# Tuning a minibinder against Stage V sporulation protein T

The target is Stage V sporulation protein T from Bacillota, and the starting design is a helical minibinder of 82 residues. All structures and binding effects described here come from computation, not from experiment.

Target sequence: MGIRKIFIGRINIRIESRYYMKTTGVVRRIDGLGRIVVPKEIRRTLRIRDGEPLEIFVDKDFIALKKYSPMTDFRTLAQILVDSVYDSISLNIFITDRDQCVAASNSIKKEYYNNPISSYLEKVLADRKKVSSPVKEVELSRNHTETISYTLNPIIVNGDVIGLVGLTSPTNITDSDEKIASFITEFLCKNIEE

Starting design: DEERRKREEEQRKYAKEPHRLYLRMEKIPESDRKLKKVAIKVFRKLFREAVKAGNDGSGPAIEKLPDDELPAAAKEAVKELQ

Backbone model:
Amino acid sequence: MGIRKIFIGRINIRIESRYYMKTTGVVRRIDGLGRIVVPKEIRRTLRIRDGEPLEIFVDKDFIALKKYSPMTDFRTLAQILVDSVYDSISLNIFITDRDQCVAASNSIKKEYYNNPISSYLEKVLADRKKVSSPVKEVELSRNHTETISYTLNPIIVNGDVIGLVGLTSPTNITDSDEKIASFITEFLCKNIEE
Amino acid sequence: DEERRKREEEQRKYAKEPHRLYLRMEKIPESDRKLKKVAIKVFRKLFREAVKAGNDGSGPAIEKLPDDELPAAAKEAVKELQ
Repeated sequence: MGIRKIFIGRINIRIESRYYMKTTGVVRRIDGLGRIVVPKEIRRTLRIRDGEPLEIFVDKDFIALKKYSPMTDFRTLAQILVDSVYDSISLNIFITDRDQCVAASNSIKKEYYNNPISSYLEKVLADRKKVSSPVKEVELSRNHTETISYTLNPIIVNGDVIGLVGLTSPTNITDSDEKIASFITEFLCKNIEE
Repeated sequence: DEERRKREEEQRKYAKEPHRLYLRMEKIPESDRKLKKVAIKVFRKLFREAVKAGNDGSGPAIEKLPDDELPAAAKEAVKELQ
């Protein structure tokens, strides 16, 4: 027989194009090389940093730029992973892209799901290294301070940090728990690469 | 248009497969029981989604894997789903 292919990563593909487009009143000229300046205030508002990858969309009468997030196509897989961990070991787990939480176990969804990541997590992503901590007061999800232990694993694909996996506990994170977080991270990395 | 939707659906049919998980489950030491438990749960959820997609026509029918190609933990999970 052989390897069966499963359609999972795009089960929840939806058109999120029901946005109202807002005018900024700003006009910019395209130059001879096709370059256009994205105004500084727009870059600040959308948190677009130097070197940030942007996906270009074309519609009949306009060009749209959106921050490119590889995690967008894997939200369903991410949610299956976090649910599986929680169901198995009763520890909360979440997965983020570079800007927000894209999957979270049920008991923390209210504070995490679709919520921007904290400045602390932004730093963890920038450092590109796994971080573990015993119980302490921390803000992982923006505007949500809690007293927990945690392990954070950046998701690195083809040299790019695209998000992280976080596993939390009200008491402590064991070596076994860290192995689980690493397994989820590596599994997700390999699915995204393919 | 309709052609583009069909191509996107076909690409979705070939996304993600549990085979990679089978291979990893075989490499998990028996002493890592929590990790094996998580891996089995991930496999069951992924396989269940694949079966649903095959049953409602949004994905290919799940073909039975040969027993000699399944890791031991995956064989148990497949048996529980059938």

The binder rests against two helical stretches of the target. Along the binder's second helix, L35 lies against target I180 and F183, V38 against V85 and I180, A39 against F183, V42 against L81 and S84, and L46 against I80 and F187. Lysines flank this nonpolar strip: binder K34 and K45 form salt bridges with target D177 and D87, respectively, while binder K37 hydrogen-bonds to the backbone of target S88.

From the first helix, binder L21 meets target F183 and F187. Further salt bridges join binder R20 to target E194, binder R24 to target E186, and the binder's loop residue D32 to target K179. Each variant is made from the best design so far and compared with it.

## 1. K to N at position 45

Binder K45, on the second helix, lies along target I80, D83 and S84 and pairs its charge with D87. Replacing it with asparagine is predicted to be tolerated.

The shorter, neutral N45 gives up those interactions for a hydrogen bond to target S84, and the binder shifts. The new bond and the movement may together offset the loss. With no gain, the mutation is not kept.

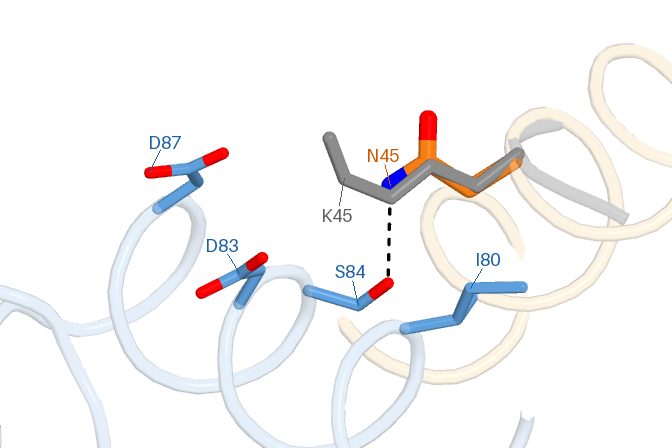
K to N at position 45, with the old side chain in gray, the new one in orange, and target I80, D83, S84 and D87 in blue. Throughout, dashed lines are the polar contacts of just the one model drawn; only those that persist from model to model count as bonds in the text.

## 2. K to V at position 16

On the first helix, binder K16 has no lasting contact with the target. A valine here is expected to leave affinity about the same.

The binder moves, and V16 just grazes target F187 and N191. So light a touch probably buries too little nonpolar surface to matter, and the starting design stays.

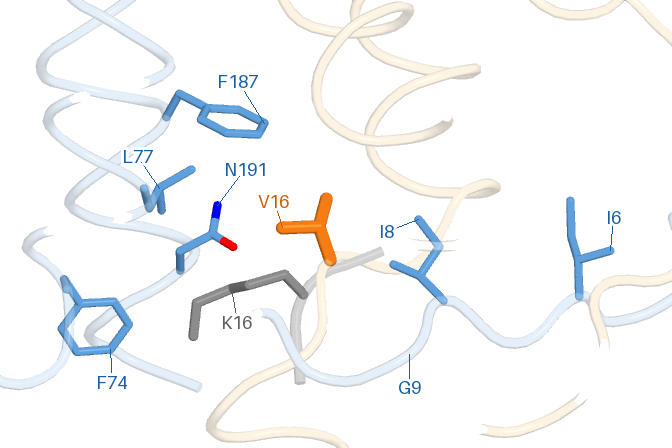
K to V at position 16, shown with target residues including F74, L77, F187 and N191.

## 3. K to F at position 16

This variant replaces the same unengaged lysine with a large aromatic ring. Predicted binding is essentially unchanged.

F16 finds no stable partner. As the binder resettles, its E49 comes against target I80, while its L21 and R24 lose their packing with target F183. Extra hydrophobic bulk seems to offer little when it does not settle against the target, and it is not adopted.

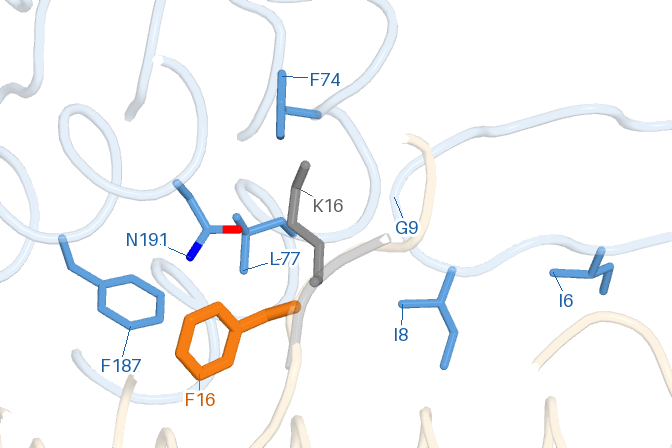
K to F at position 16, shown with target residues including F74, L77, F187 and N191.

## 4. H to K at position 19

Binder H19, also on the first helix, makes no consistent contact with the target. Lysine, which is longer and more reliably positive, is predicted to be tolerated in its place.

Although the binder's placement changes, K19 does not engage the target either, which probably explains the neutral result. Histidine is retained.

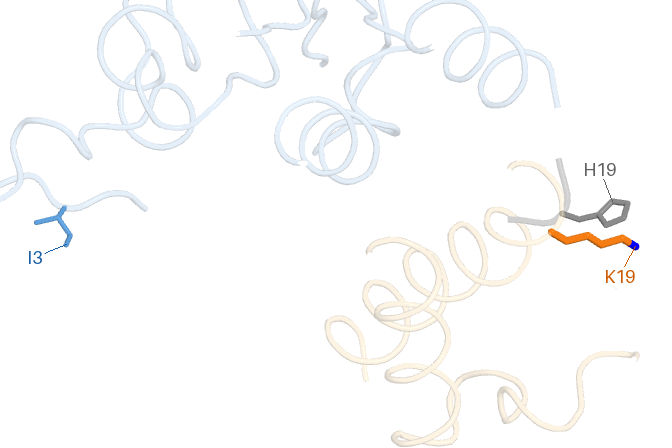
H to K at position 19, shown with target I3.

## 5. K to P at position 64

Binder K64 lies in a loop away from the target. The mutation to proline is expected neither to enhance nor to reduce affinity.

P64 stays clear of the interface, though the binder shifts and its E49 meets target I80. Proline restricts the backbone and can stiffen a loop, but no benefit shows here, so the variant is set aside.

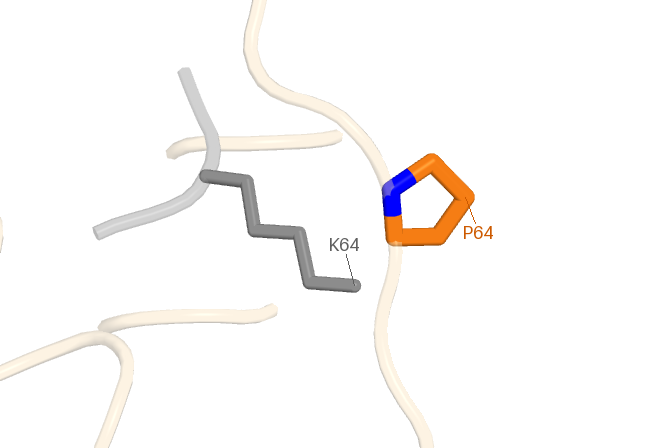
K to P at position 64, with the old binder overlaid on the new pose and no target residue near enough to draw.

## 6. K to N at position 16

Binder K16, which lacks a regular partner on the target, now becomes a small, polar asparagine. Binding is predicted to stay much as it is.

The binder repositions without giving N16 a lasting contact. Lysine, valine, phenylalanine and asparagine all fare alike, suggesting that this position contributes little in the starting design. K16 remains.

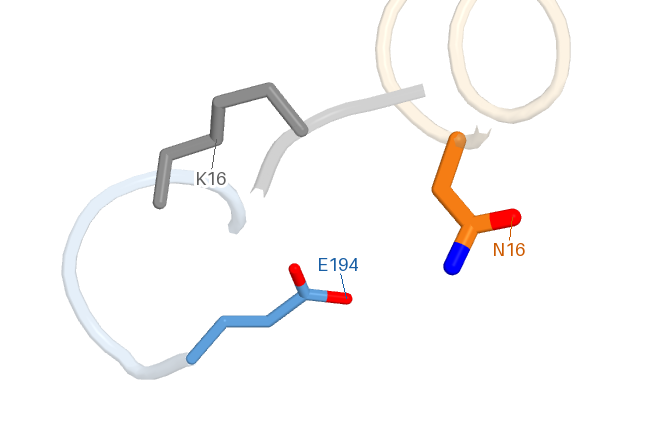
K to N at position 16, shown with target E194 and the old binder overlaid on the new pose.

## 7. L to I at position 21

Binder L21 sits against the rings of target F183 and F187. Isoleucine, equal in size but branched closer to the backbone, is predicted to be tolerated.

I21 reaches both rings, and in the adjusted pose binder R24 also leans on target F187. A nonpolar side chain of similar bulk apparently does the same job. The starting design is still the best design so far.

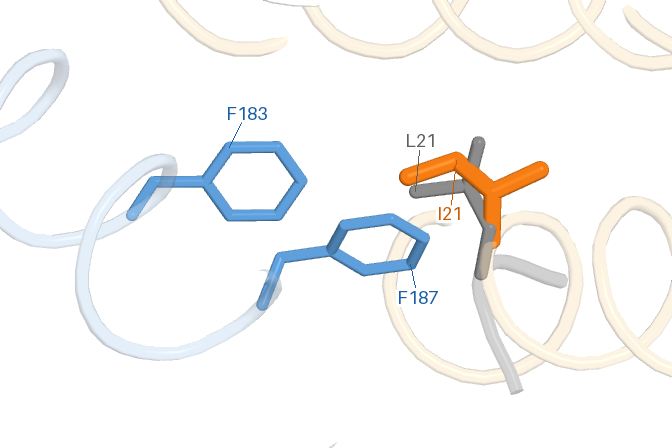
L to I at position 21, shown with target F183 and F187.

## 8. R to M at position 20

Binder R20 rests against target E194 and forms a salt bridge with it. Exchanging it for uncharged methionine makes little difference to predicted affinity.

M20 holds no persistent contact, and the binder moves so that its L21 and R24 come off target F183. The salt bridge may be worth little because E194 lies in a loop, where motion and water can compete with charge pairing. The mutation is not carried forward.

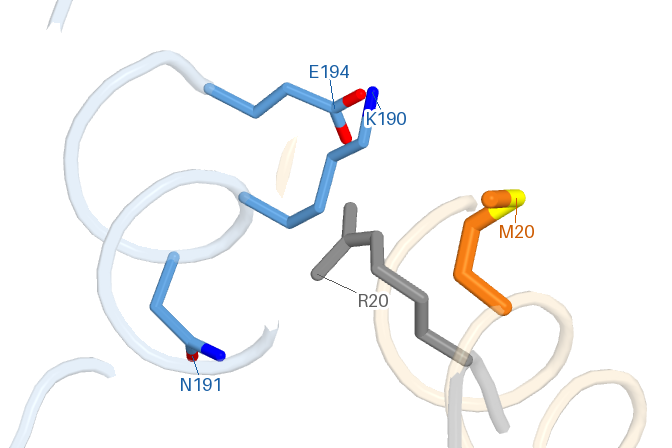
R to M at position 20, shown with target K190, N191 and E194.

## 9. R to E at position 12

This mutation reverses the charge of binder R12, a first-helix residue with no regular target contact. The reversal is predicted to be tolerated.

E12 is also out of reach of the target, which is probably why its charge matters little. The binder shifts, moving its R24 from target F183 to F187 and parting its L21 from F183. The starting design remains in place.

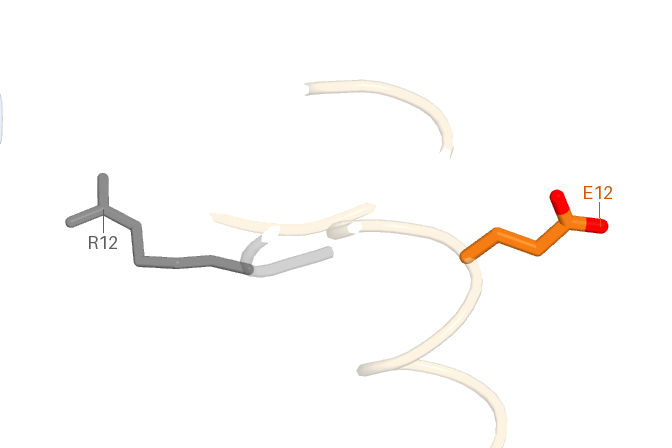
R to E at position 12, with the old binder overlaid on the new pose and no target residue near enough to draw.

## 10. V to Q at position 38

Binder V38, on the second helix, nestles against target V85 and I180. Glutamine here is predicted to weaken binding severely.

The variant cannot be placed reliably on the target, so its contacts are unknown. The likely problem is that a longer, polar side chain crowds a hydrophobic spot and sheds water without finding hydrogen-bond partners. Valine is kept.

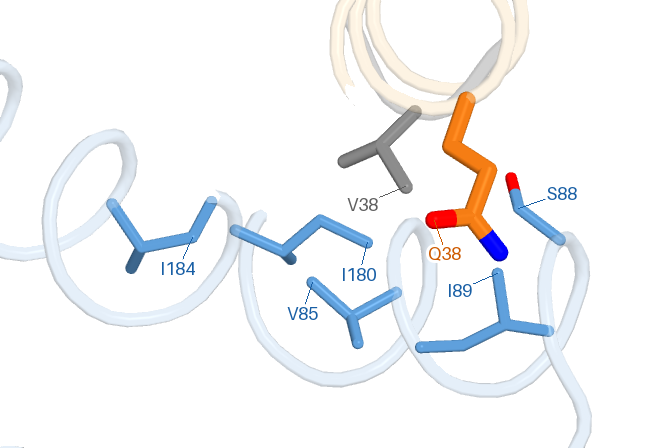
V to Q at position 38, overlaid on the earlier design's pose with target V85, S88, I89, I180 and I184.

## 11. Y to F at position 14

Binder Y14, on the first helix, has no settled contact with the target. Removing its hydroxyl group to give phenylalanine is expected to have little effect on affinity.

After a shift in pose, F14 rests against target T76. Contact with this small, partly polar side chain may add too little to count, and the mutation is left behind.

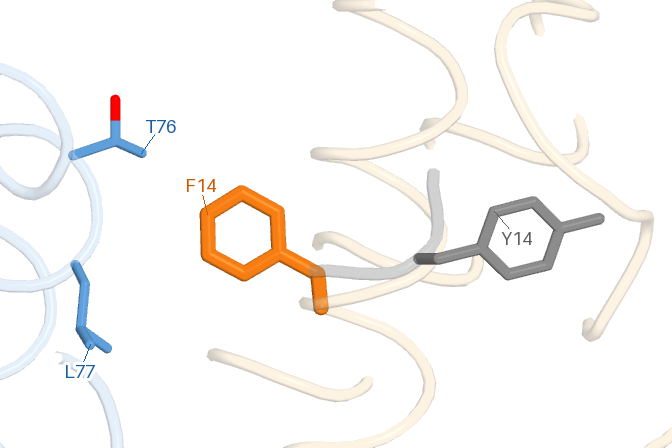
Y to F at position 14, shown with target T76 and L77 and the old binder overlaid on the new pose.

## 12. A to K at position 73

Binder A73 sits on the third helix, away from the target. Putting a long, charged lysine there is predicted to be advantageous.

K73 does not reach the target, but the binder settles differently: its R24 gains contact with target F187, and its loop residue I28 with target F183. Fuller coverage of these rings may help, although the R24 contact also appears in neutral variants. The contacts do not show how a distant lysine brings this about. This variant becomes the best design so far.

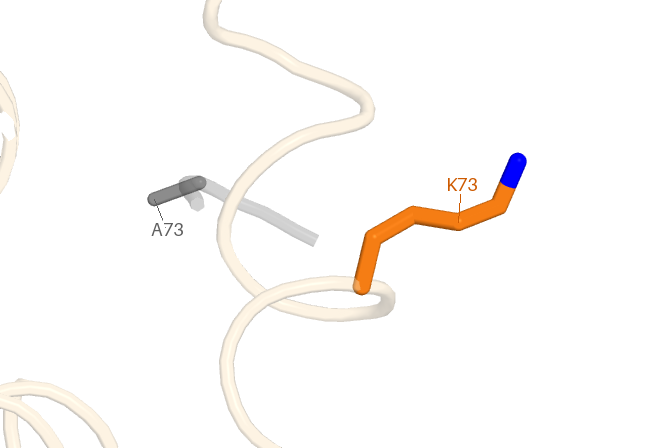
A to K at position 73, with the old binder overlaid on the new pose and no target residue near enough to draw.

## 13. K to E at position 41

In the design carrying K73, binder K41 on the second helix lies against target S84. Switching it to glutamate is expected to reduce affinity.

E41 still touches S84, but it brings a negative charge close to target D87, making repulsion a likely cause. Binder R24 also loses packing with target E186 and F187 and sits near the like-charged target K190, while binder I28 leaves target F183. A new hydrogen bond from binder E17 to target N191 and contact between binder E49 and target I80 apparently fail to compensate. K41 stays.

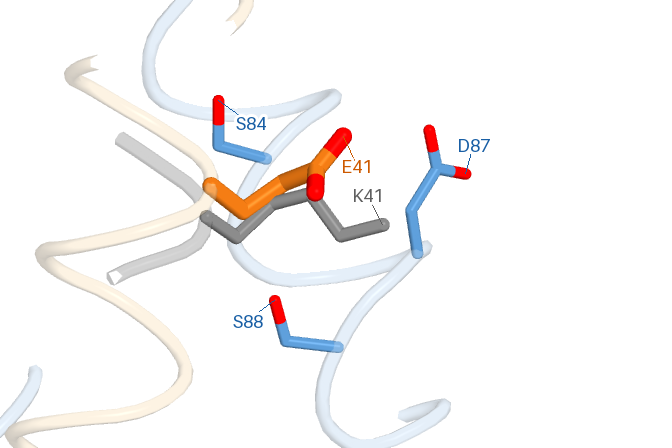
K to E at position 41, shown with target S84, D87 and S88.

## 14. L to V at position 21

Binder L21, which spans target F183 and F187, is shortened to valine. This mutation is predicted to be damaging.

V21 reaches only F187. Binder I28 also slips off target F183, and binder R24 no longer lies against target E186. Since isoleucine is tolerated, albeit in the starting design, the position seems to need enough bulk as well as nonpolar character. Leucine is retained.

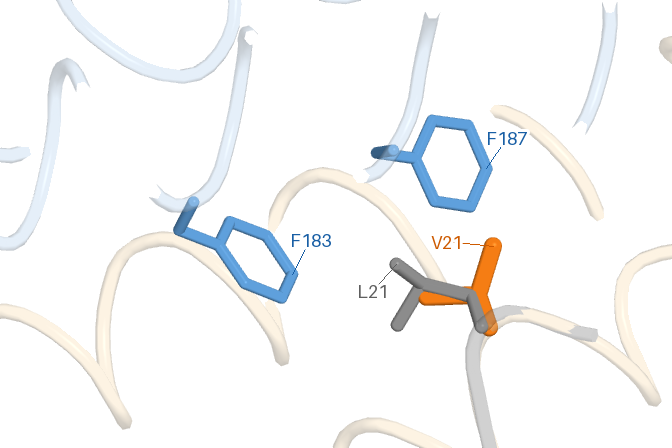
L to V at position 21, shown with target F183 and F187.

## 15. L to E at position 35

On the second helix, binder L35 presses against target I180 and F183. A large loss of affinity is predicted when it becomes glutamate.

No dependable bound arrangement emerges for this variant. Burying a carboxylate against nonpolar side chains is costly and is the probable cause, even with target K179 nearby. The variant is discarded.

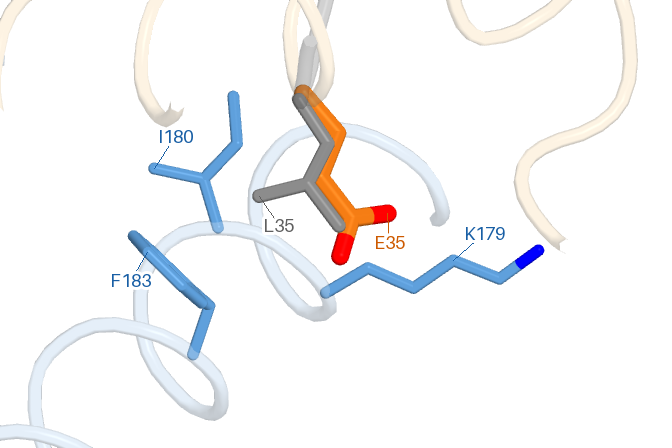
L to E at position 35, shown with target K179, I180 and F183.

## 16. K to N at position 45

The first mutation returns, now in the design carrying K73, where binder K45 again contacts target I80, D83 and S84 and forms a salt bridge with D87. Here asparagine is predicted to weaken binding.

As before, N45 makes only a hydrogen bond to target S84. Binder E17 gains a hydrogen bond to target N191, and binder R24 loses packing with target E186. The starting design shifts in response to this mutation and this one does not, so perhaps it is less able to make up for the missing lysine. A mutation tolerated in one design can be costly in a close relative, and K45 is kept.

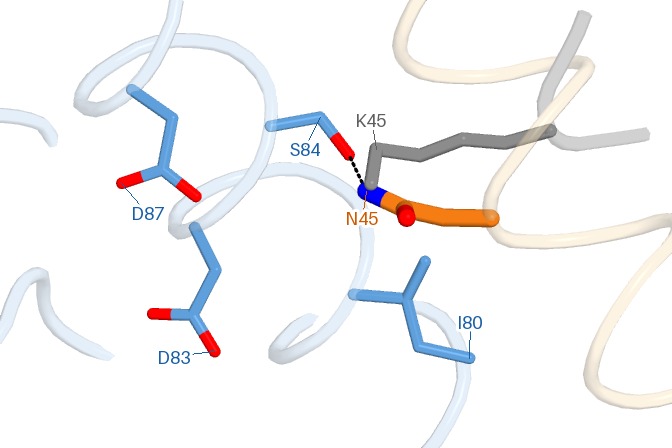
K to N at position 45, shown with target I80, D83, S84 and D87.

## 17. P to T at position 18

Binder P18 lies within the first helix and has no sustained contact with the target. Threonine in its place is expected to enhance affinity.

T18 does not engage the target itself, but binder L46 now reaches target L77. Proline lacks the backbone hydrogen-bond donor that a regular helix uses, so replacing it may let the helices settle more favorably, though the contacts alone cannot establish this. The mutation is carried forward.

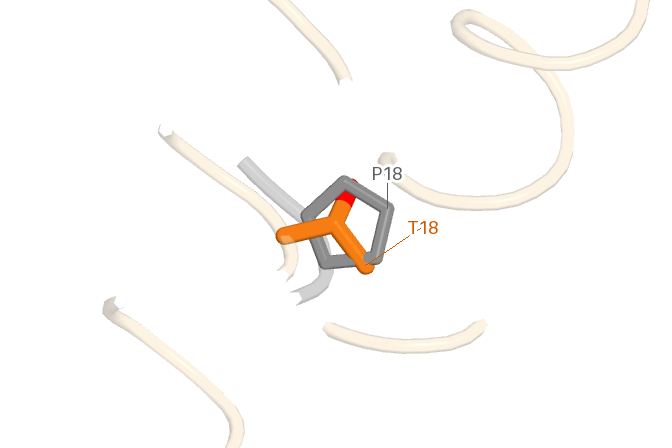
P to T at position 18, with no target residue near enough to draw.

## The resulting design

The best design overall combines A to K at position 73 with P to T at position 18.

Final sequence: DEERRKREEEQRKYAKETHRLYLRMEKIPESDRKLKKVAIKVFRKLFREAVKAGNDGSGPAIEKLPDDELPAKAKEAVKELQ

It is predicted to bind far better than the starting design, and its interface is modelled with confidence. Neither new side chain holds a contact with the target, so both probably act indirectly. Along the first helix, binder K13 now hydrogen-bonds to the backbone of target D73, binder E17 lies against target L77, and binder R20 hydrogen-bonds to target N191.

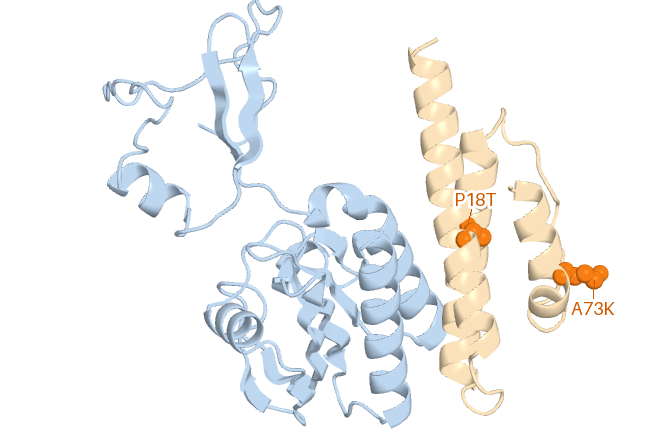
The whole final complex, with the target in pale blue, the binder in pale orange, and the mutated side chains T18 and K73 as orange spheres.

## What this target wants from a binder

The predictions favor a nonpolar face covering target V85, I180, F183 and F187. Binder L35 and V38 appear central, since glutamate at 35 or glutamine at 38 is predicted to be very damaging. Position 21 suits leucine or a side chain of similar reach that spans both aromatic rings, whereas valine falls short. Binder I28, A39, V42 and L46 extend this face, though none is tested by mutation.

Beside it, the predictions favor lysines at binder positions 41 and 45, near target D87. A negative charge at 41 is best avoided, as is asparagine at 45 once K73 is present. Salt bridges are not all equal, however: the one from binder R20 to target E194 appears dispensable in the starting design.

Away from the contact surface, the predictions prefer threonine to proline at binder position 18 and lysine to alanine at position 73, while the mutations tried at 12, 14, 16, 19 and 64 make little difference. Overall, they favor preserving the hydrophobic face and its neighboring positive charges while refining the helices that support them.